# Changing a nanobody against a PilZ domain-containing protein

The target is a PilZ domain-containing protein from Gammaproteobacteria: MSAPHTQFEDTCEITGIDNDVTVTGEILQFREHEFITAMIDRSARVSLRWNDRAHVYVGTFGGVEFESPGPKAITGPKRLGGAR

The starting nanobody, numbered sequentially along the chain: QVQLQESGGGLVQAGESLRLSCAASGGTSSTKVMGWFRQAPGKEREFVASILWSDGRTFAMDFVKGRFTISRDNSKNTLYLQMNSLKPEDTAVYYCAALRINFFFKLAEVYDYWGQGTQVTVSS

The two are predicted to dock like this:
């Protein structure tokens, strides 16, 4: 069964592993289960890589390690009358 | 423009305490995190501790565990570092720094504003 197309929000939560502080990252590039490139507060560009064991994206910037579950999927109807 | 001014440094003997202060002025509403770094002679500037200004959560390096306490006074826009049980290896110039991102970072290059530093010297 083919799945409907999946779109994702243009932001994701990014949480510091050792400090539990969470911020919103603006996504610049995203490939599901591969990588995220995001901007924090329009100032810090960060990169995260999918970690198969932990099931989260993980990255390091500014001397700290952080993780993200990635952007939320946007579940919406396909085009009206156009489901194929 | 944010201006940071440290004070409270000096010469003390091992085992003694010092309290550093950092007064912040000018445009401080954009500052989300403030913290302390230190730089010993011949070493890179090293992260010590920082505090989220909005809610007071702190982040600190293990090497100061139990000995240093970071705190703030929002009414005075002042950051503090209480340093207890000082050791000769704590000898350094201590810098106050401020960051406009509401997230903890350890690398000095990410911080937006800096004070001029205050010398702490701990004799054995």
């Amino acid at each position: 069964m083919s799945a409907p197309h999946t779109q994702f929000e243009d932001t994701c939560e990014i949480t510091g592993i050792d400090n539990d502080v969470t911020v919103t990252g603006e996504i610049l590039q995203f490939r599901e289960h591969e990588f995220i490139t995001a901007m924090i507060d329009r100032s810090a560009r960060v990169s995260l890589r999918w970690n198969d064991r932990a099931h989260v994206y993980v990255g390091t910037f500014g001397g700290v390690e952080f993780e993200s579950p990635g952007p939320k999927a946007i579940t919406g109807p396909k085009r009206l009358g156009g489901a194929r | 423009q944010v201006q940071l001014q440290e004070s409270g440094g000096g010469l003390v003997q091992a085992g003694e305490s010092l309290r550093l202060s950092c007064a912040a002025s000018g445009g401080t509403s954009s500052t989300k995190v403030m913290g302390w770094f230190r730089q010993a002679p011949g070493k890179e500037r090293e992260f010590v501790a920082s505090i989220l200004w909005s809610d007071g959560r702190t982040f600190a390096m293990d090497f100061v565990k139990g000995r240093f306490t970071i705190s703030r006074d929002n009414s005075k826009n002042t950051l503090y570092l209480q340093m207890n049980s000082l050791k000769p290896e704590d000898t350094a110039v201590y810098y106050c720094a401020a960051l406009r991102i509401n997230f903890f970072f350890k690398l000095a290059e990410v911080y937006d504003y800096w004070g001029q530093g205050t010398q702490v010297t701990v004799s054995s």

All structures and binding effects here are model predictions, not experimental findings.

## F59N

The binder's Phe59, in CDR2, rests against the target's Asn19 and Val64. If we swap in F59N, does the binder hold on any differently?

Yes, it is predicted to lose much of its hold, and the model cannot place it reliably. A small, polar asparagine probably covers this patch less well than a ring.

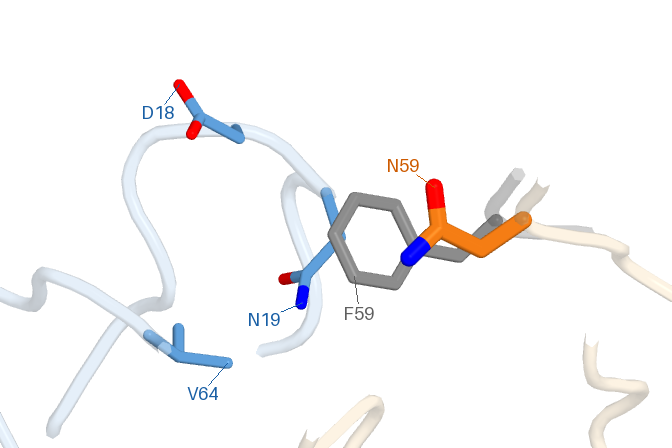
F59N near target Asp18, Asn19 and Val64, with the old side chain gray, the new one orange and target residues blue. Only one of the repeated predictions is pictured each time, with dashes for its possible hydrogen bonds; the description keeps to bonds found in a majority of the models.

## K106L

In CDR3, the binder's Lys106 lies along the target's Gly63 and Val64 and makes a backbone hydrogen bond with Gly62. After K106L, does the binder attach better?

No, predicted attachment is far poorer, with no trustworthy pose. Leucine could still make the backbone bond, so lysine's reach or charge is the likelier loss.

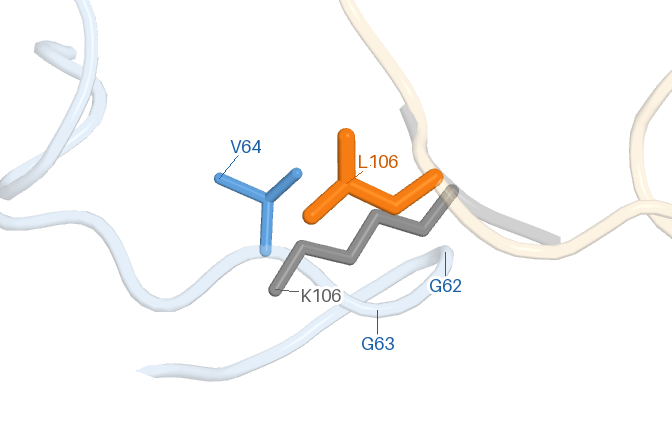
K106L beside target Gly62, Gly63 and Val64.

## I101S and N102K

The binder's Ile101 contacts the target's Ile40, Asp41, Ser43 and Ala44, while its CDR3 neighbor Asn102 only grazes target Val21 and Val23. Does I101S with N102K do anything to binding?

Yes, it sharply weakens predicted binding and leaves the pose uncertain. Serine gives up nonpolar bulk and lysine brings charge near two valines, so either could be responsible.

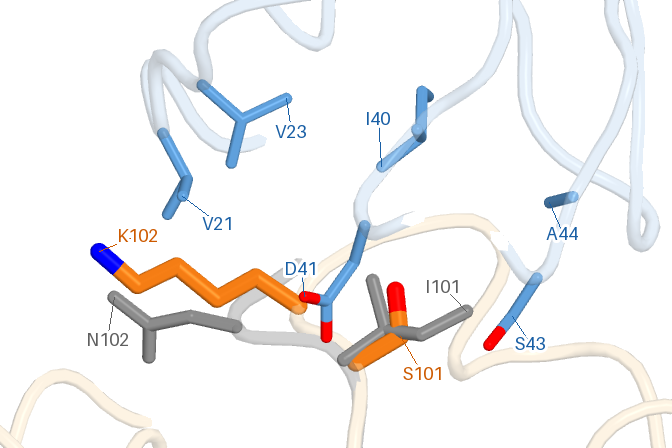
I101S and N102K laid onto the earlier pose, with target Val21, Val23, Asp41 and Ala44.

## F103Y

The binder's Phe103, in CDR3, sits among the target's Ile14, Thr15, Gly16, Val21, Val23 and Phe66. If the binder carried F103Y, would binding get stronger?

Yes, it is predicted to get stronger, and this mutant becomes the current lead. Tyr103 keeps Val21, Val23 and Phe66, reaches Val64, and hydrogen-bonds to Asn19 and the backbone of Gly16 and Val21. The ring seems to preserve the nonpolar fit while the hydroxyl anchors it to polar groups.

Elsewhere, binder Lys32 in CDR1 gains a salt bridge to target Asp41, and binder Phe105 reaches Ala44. Binder Phe59 trades Val64 for Asp18, and binder Leu52 leaves Val21.

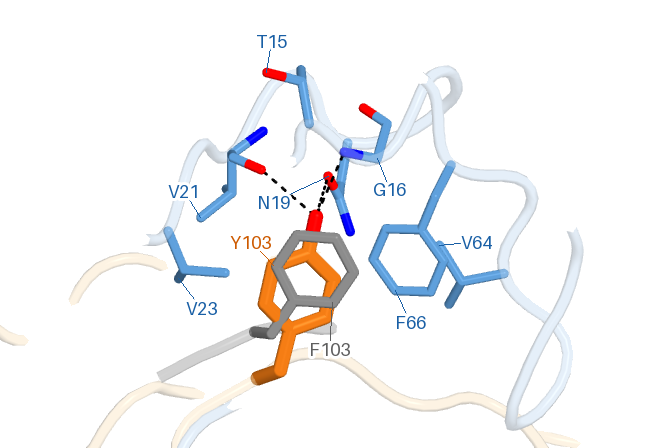
F103Y among target Gly16, Asn19, Val21, Val23 and Phe66.

## K106W

In the current lead, binder Lys106 keeps its earlier contacts, forms a salt bridge with target Asp18 and hydrogen-bonds to the Gly63 backbone. Is binding lower or higher after K106W?

Much lower in the prediction, which settles on no dependable pose. Like leucine, tryptophan cannot pair with Asp18, suggesting that nonpolar bulk is no substitute for a flexible, charged chain.

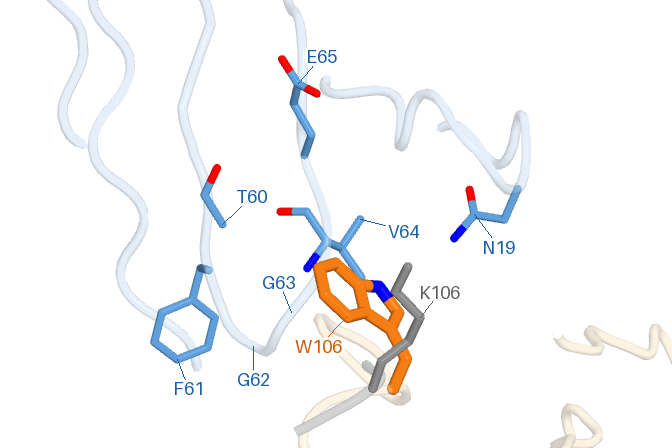
K106W laid onto the earlier pose, with target Asn19, Gly62, Gly63 and Val64.

## F105L and L107S

In CDR3, binder Phe105 touches the target's Ala44, Phe61, Gly62 and Phe66, and binder Leu107 meets Gly62 with a backbone hydrogen bond. With F105L and L107S, does the binder hold on differently?

Yes, it is predicted to hold on better, and both changes join F103Y in the current lead. Leu105 keeps all those partners but Ala44, and Ser107 retains the backbone bond. Binder Ile101 trades Ser43 for Phe61, binder Asn102 reaches Asp41, and binder Val110 moves from Phe61 to Gly62. Smaller side chains may let the loop settle better, but neither change can be credited alone.

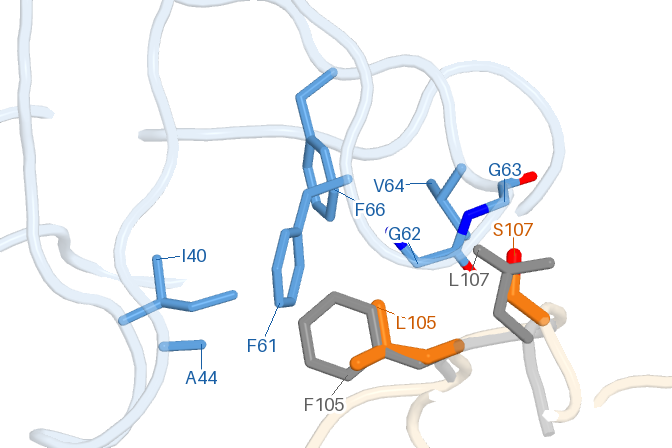
F105L and L107S beside target Ala44, Phe61, Gly62 and Phe66.

## I101L and F104I

Binder Ile101 now touches target Ala44 and Phe61, while Phe104, also in the binder's CDR3, covers target Asn19 and Val21. After I101L and F104I, does the binder attach better?

No, the model expects far weaker attachment and offers no reliable pose. Both positions stay hydrophobic, so shape probably matters at one or both.

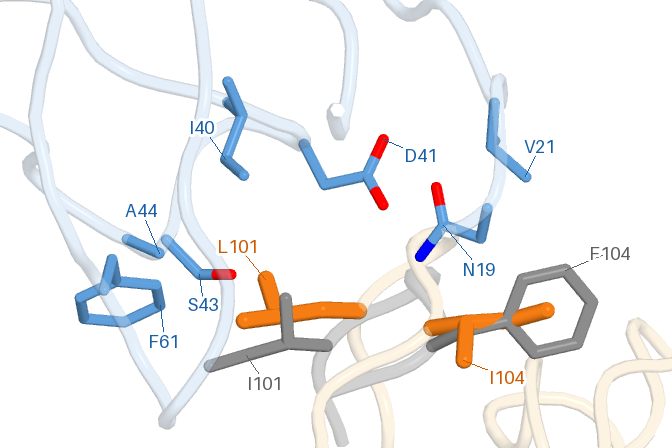
I101L and F104I near target Asn19, Val21, Ala44 and Phe61.

## L105K

The binder's Leu105 nestles against the target's Phe61, Gly62 and Phe66. Does L105K do anything to binding?

Yes, predicted binding weakens greatly, and the binder's placement becomes uncertain. Lysine would probably bury a charge in this oily patch with no acidic partner.

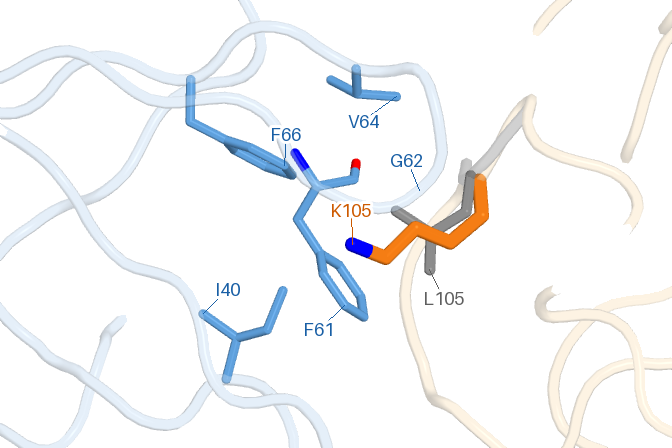
L105K laid onto the earlier pose, with target Phe61, Gly62 and Phe66.

## Y103R

Binder Tyr103 hydrogen-bonds to target Gly16, Asn19 and Val21 while leaning on Val23 and Phe66. If the binder carried Y103R, would binding get stronger?

No, it is predicted to weaken greatly, with no credible pose. Arginine can donate hydrogen bonds, but its charge and flexible chain seem ill suited to this largely nonpolar site.

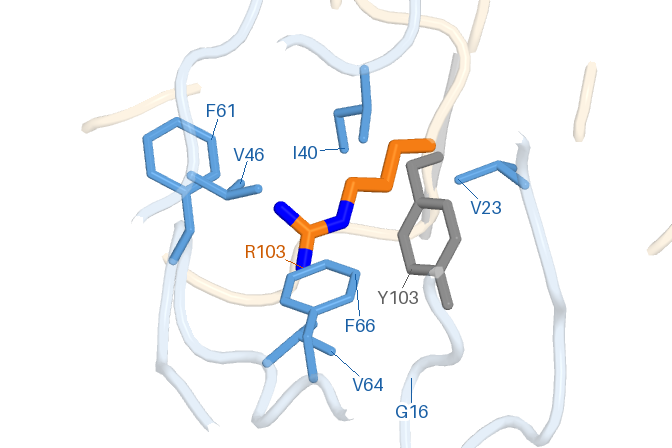
Y103R laid onto the earlier pose, with target Gly16, Val23, Ile40 and Phe66.

## F104N and S107N

Binder Phe104 covers target Asn19 and Val21, and binder Ser107 holds the backbone of target Gly62. Is binding lower or higher after F104N and S107N?

Far lower, the model predicts, and the pose is unresolved. Losing the ring is a plausible cause, since position 107 has accepted both leucine and serine, but this pair cannot establish that.

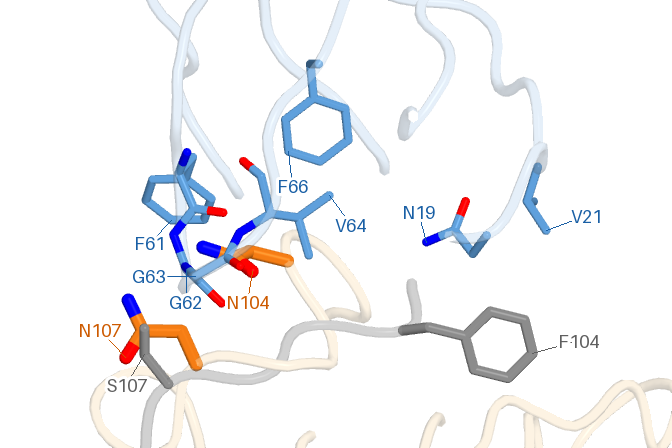
F104N and S107N laid onto the earlier pose, with target Asn19, Val21 and Gly62.

## I101V

Binder Ile101 spans the target's Ala44 and Phe61. If we swap in I101V, does the binder hold on differently?

Yes, its predicted hold is far weaker. Val101 touches Ser43 and Ala44 but misses Phe61, and binder Phe59 loses target Asp18. Isoleucine's extra carbon may be needed to fill the space, though the penalty is large for so modest a shift.

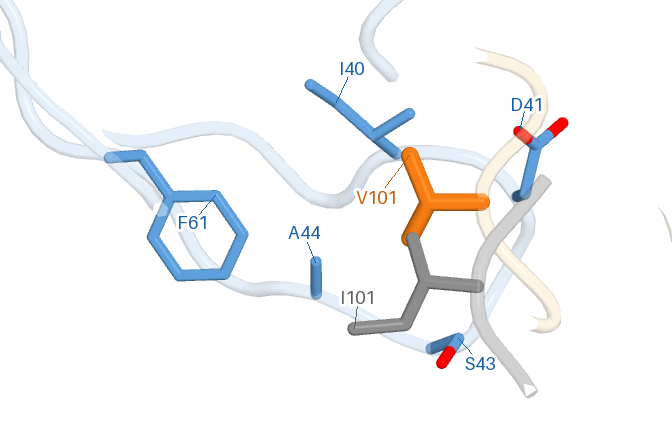
I101V beside target Ser43, Ala44 and Phe61.

## L105R

Binder Leu105 lies against the rings of target Phe61 and Phe66, next to Gly62. After L105R, does the binder attach better?

No, computed attachment is much poorer, and no convincing pose emerges. Arginine can stack on aromatic rings, yet it fares like lysine, which suggests that this patch disfavors long, positively charged side chains.

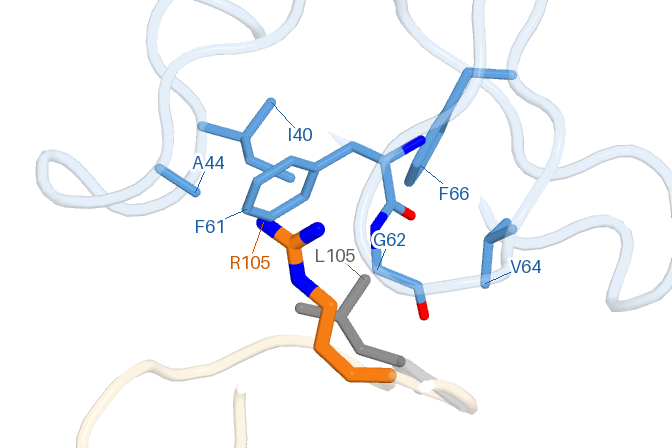
L105R laid onto the earlier pose, with target Phe61, Gly62 and Phe66.

## I101M and Y103M

Binder Ile101 meets target Ala44 and Phe61, while binder Tyr103 bonds to target Gly16, Asn19 and Val21. Does I101M with Y103M do anything to binding?

Yes, it weakens predicted binding. Met101 keeps both partners and adds Asp41. Met103 touches Val23, Ile40 and Phe66 but makes none of tyrosine's hydrogen bonds, and binder Lys32 loses its salt bridge to Asp41. Those polar losses are a likely cause, although the two changes cannot be separated.

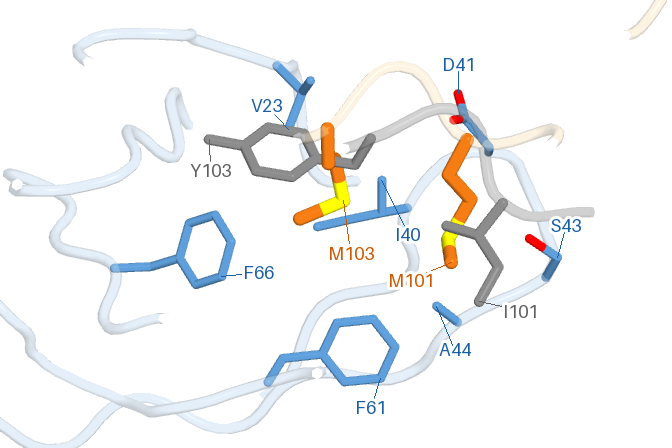
Y103M and I101M with target Val23, Ile40, Ala44, Phe61 and Phe66.

## Y103F

Binder Tyr103 combines nonpolar contact at target Val21, Val23 and Phe66 with hydrogen bonds at Gly16, Asn19 and Val21. If the binder carried Y103F, would binding get stronger?

No, the prediction is much weaker binding. Phe103 keeps those nonpolar contacts and touches Thr15 and Gly16, but the hydrogen bonds vanish, as does binder Lys32's salt bridge. Only the hydroxyl differs, which is good evidence for its value.

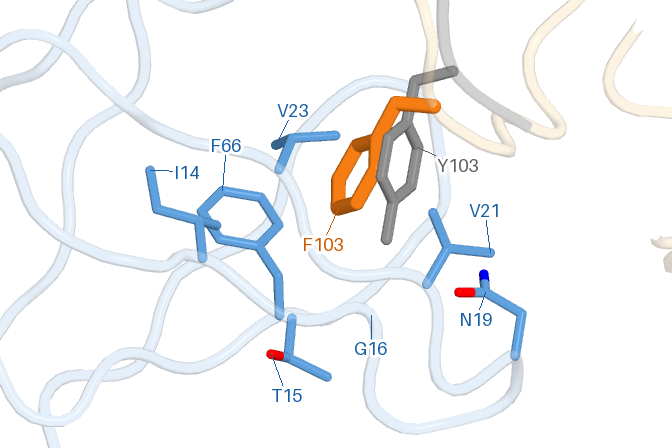
Y103F among target Thr15, Gly16, Asn19, Val21 and Phe66.

## Y103L

The binder's Tyr103 reaches from target Val23 and Phe66 across to Gly16, Asn19 and Val21. Is binding lower or higher after Y103L?

Far lower, by prediction. Leu103 touches only Val23, Ile40 and Phe66, and binder Lys32 and Asn102 both lose Asp41. Hydrophobic contact alone again seems insufficient. The contacts do not clearly explain why the double methionine mutant suffers less.

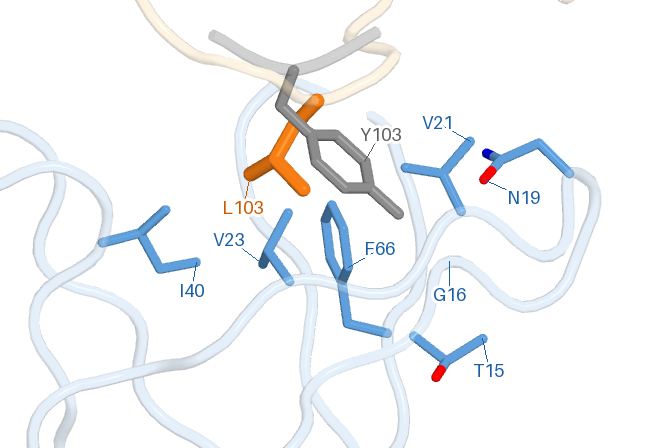
Y103L near target Val21, Val23, Ile40 and Phe66.

## I101M and K106N

Binder Ile101 touches target Ala44 and Phe61, and binder Lys106 pairs with target Asp18 while lying along Gly62 to Val64. With I101M and K106N, does the binder hold on differently?

Yes, it is predicted to lose much of its hold. The pose shifts, Met101 retains only Ala44, and binder Tyr103 loses Asn19. Asn106 keeps the Gly62 backbone bond but not the salt bridge. That fits the other replacements of Lys106, though methionine may contribute.

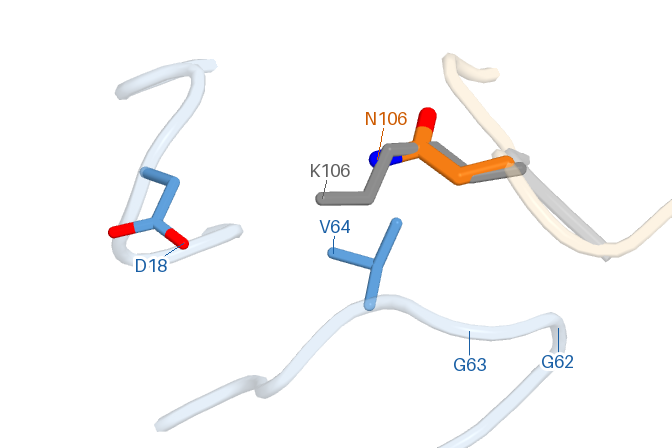
K106N beside target Asp18, Gly62, Gly63 and Val64.

## What this target wants from a binder

The best design carries F103Y, F105L and L107S, and is predicted to bind far better than the start, with a confidently modelled interface: QVQLQESGGGLVQAGESLRLSCAASGGTSSTKVMGWFRQAPGKEREFVASILWSDGRTFAMDFVKGRFTISRDNSKNTLYLQMNSLKPEDTAVYYCAALRINYFLKSAEVYDYWGQGTQVTVSS

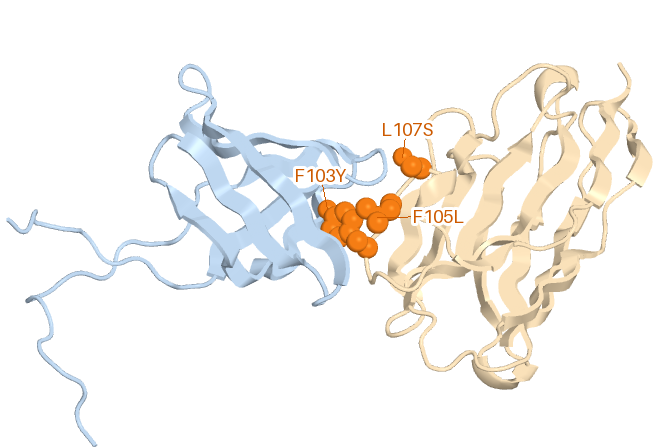
The final complex, with the target pale blue, the binder pale orange and side chains that differ from the start as orange spheres.

The predictions favor an interface carried mainly by the binder's CDR3. Position 103 wants tyrosine, which covers the target's Val21, Val23 and Phe66 while hydrogen-bonding to Gly16, Asn19 and Val21. Position 105 suits an uncharged hydrophobe such as leucine against target Phe61 and Phe66, and 101 prefers isoleucine between target Ala44 and Phe61.

Lysine is favored at 106, where it pairs with target Asp18, and the backbones of 106 and 107 hold target Gly62. Serine at 107 and phenylalanine at 104 are worth keeping, though both are tested only in paired changes. Outside CDR3, the modelled interface includes binder Phe59 against target Asp18 and Asn19, and binder Lys32 paired with target Asp41.

The predictions argue against positive charge at 103 or 105, dropping the hydroxyl at 103, shortening 101, replacing the ring at 59 with a small polar group, and neutral substitutes for Lys106.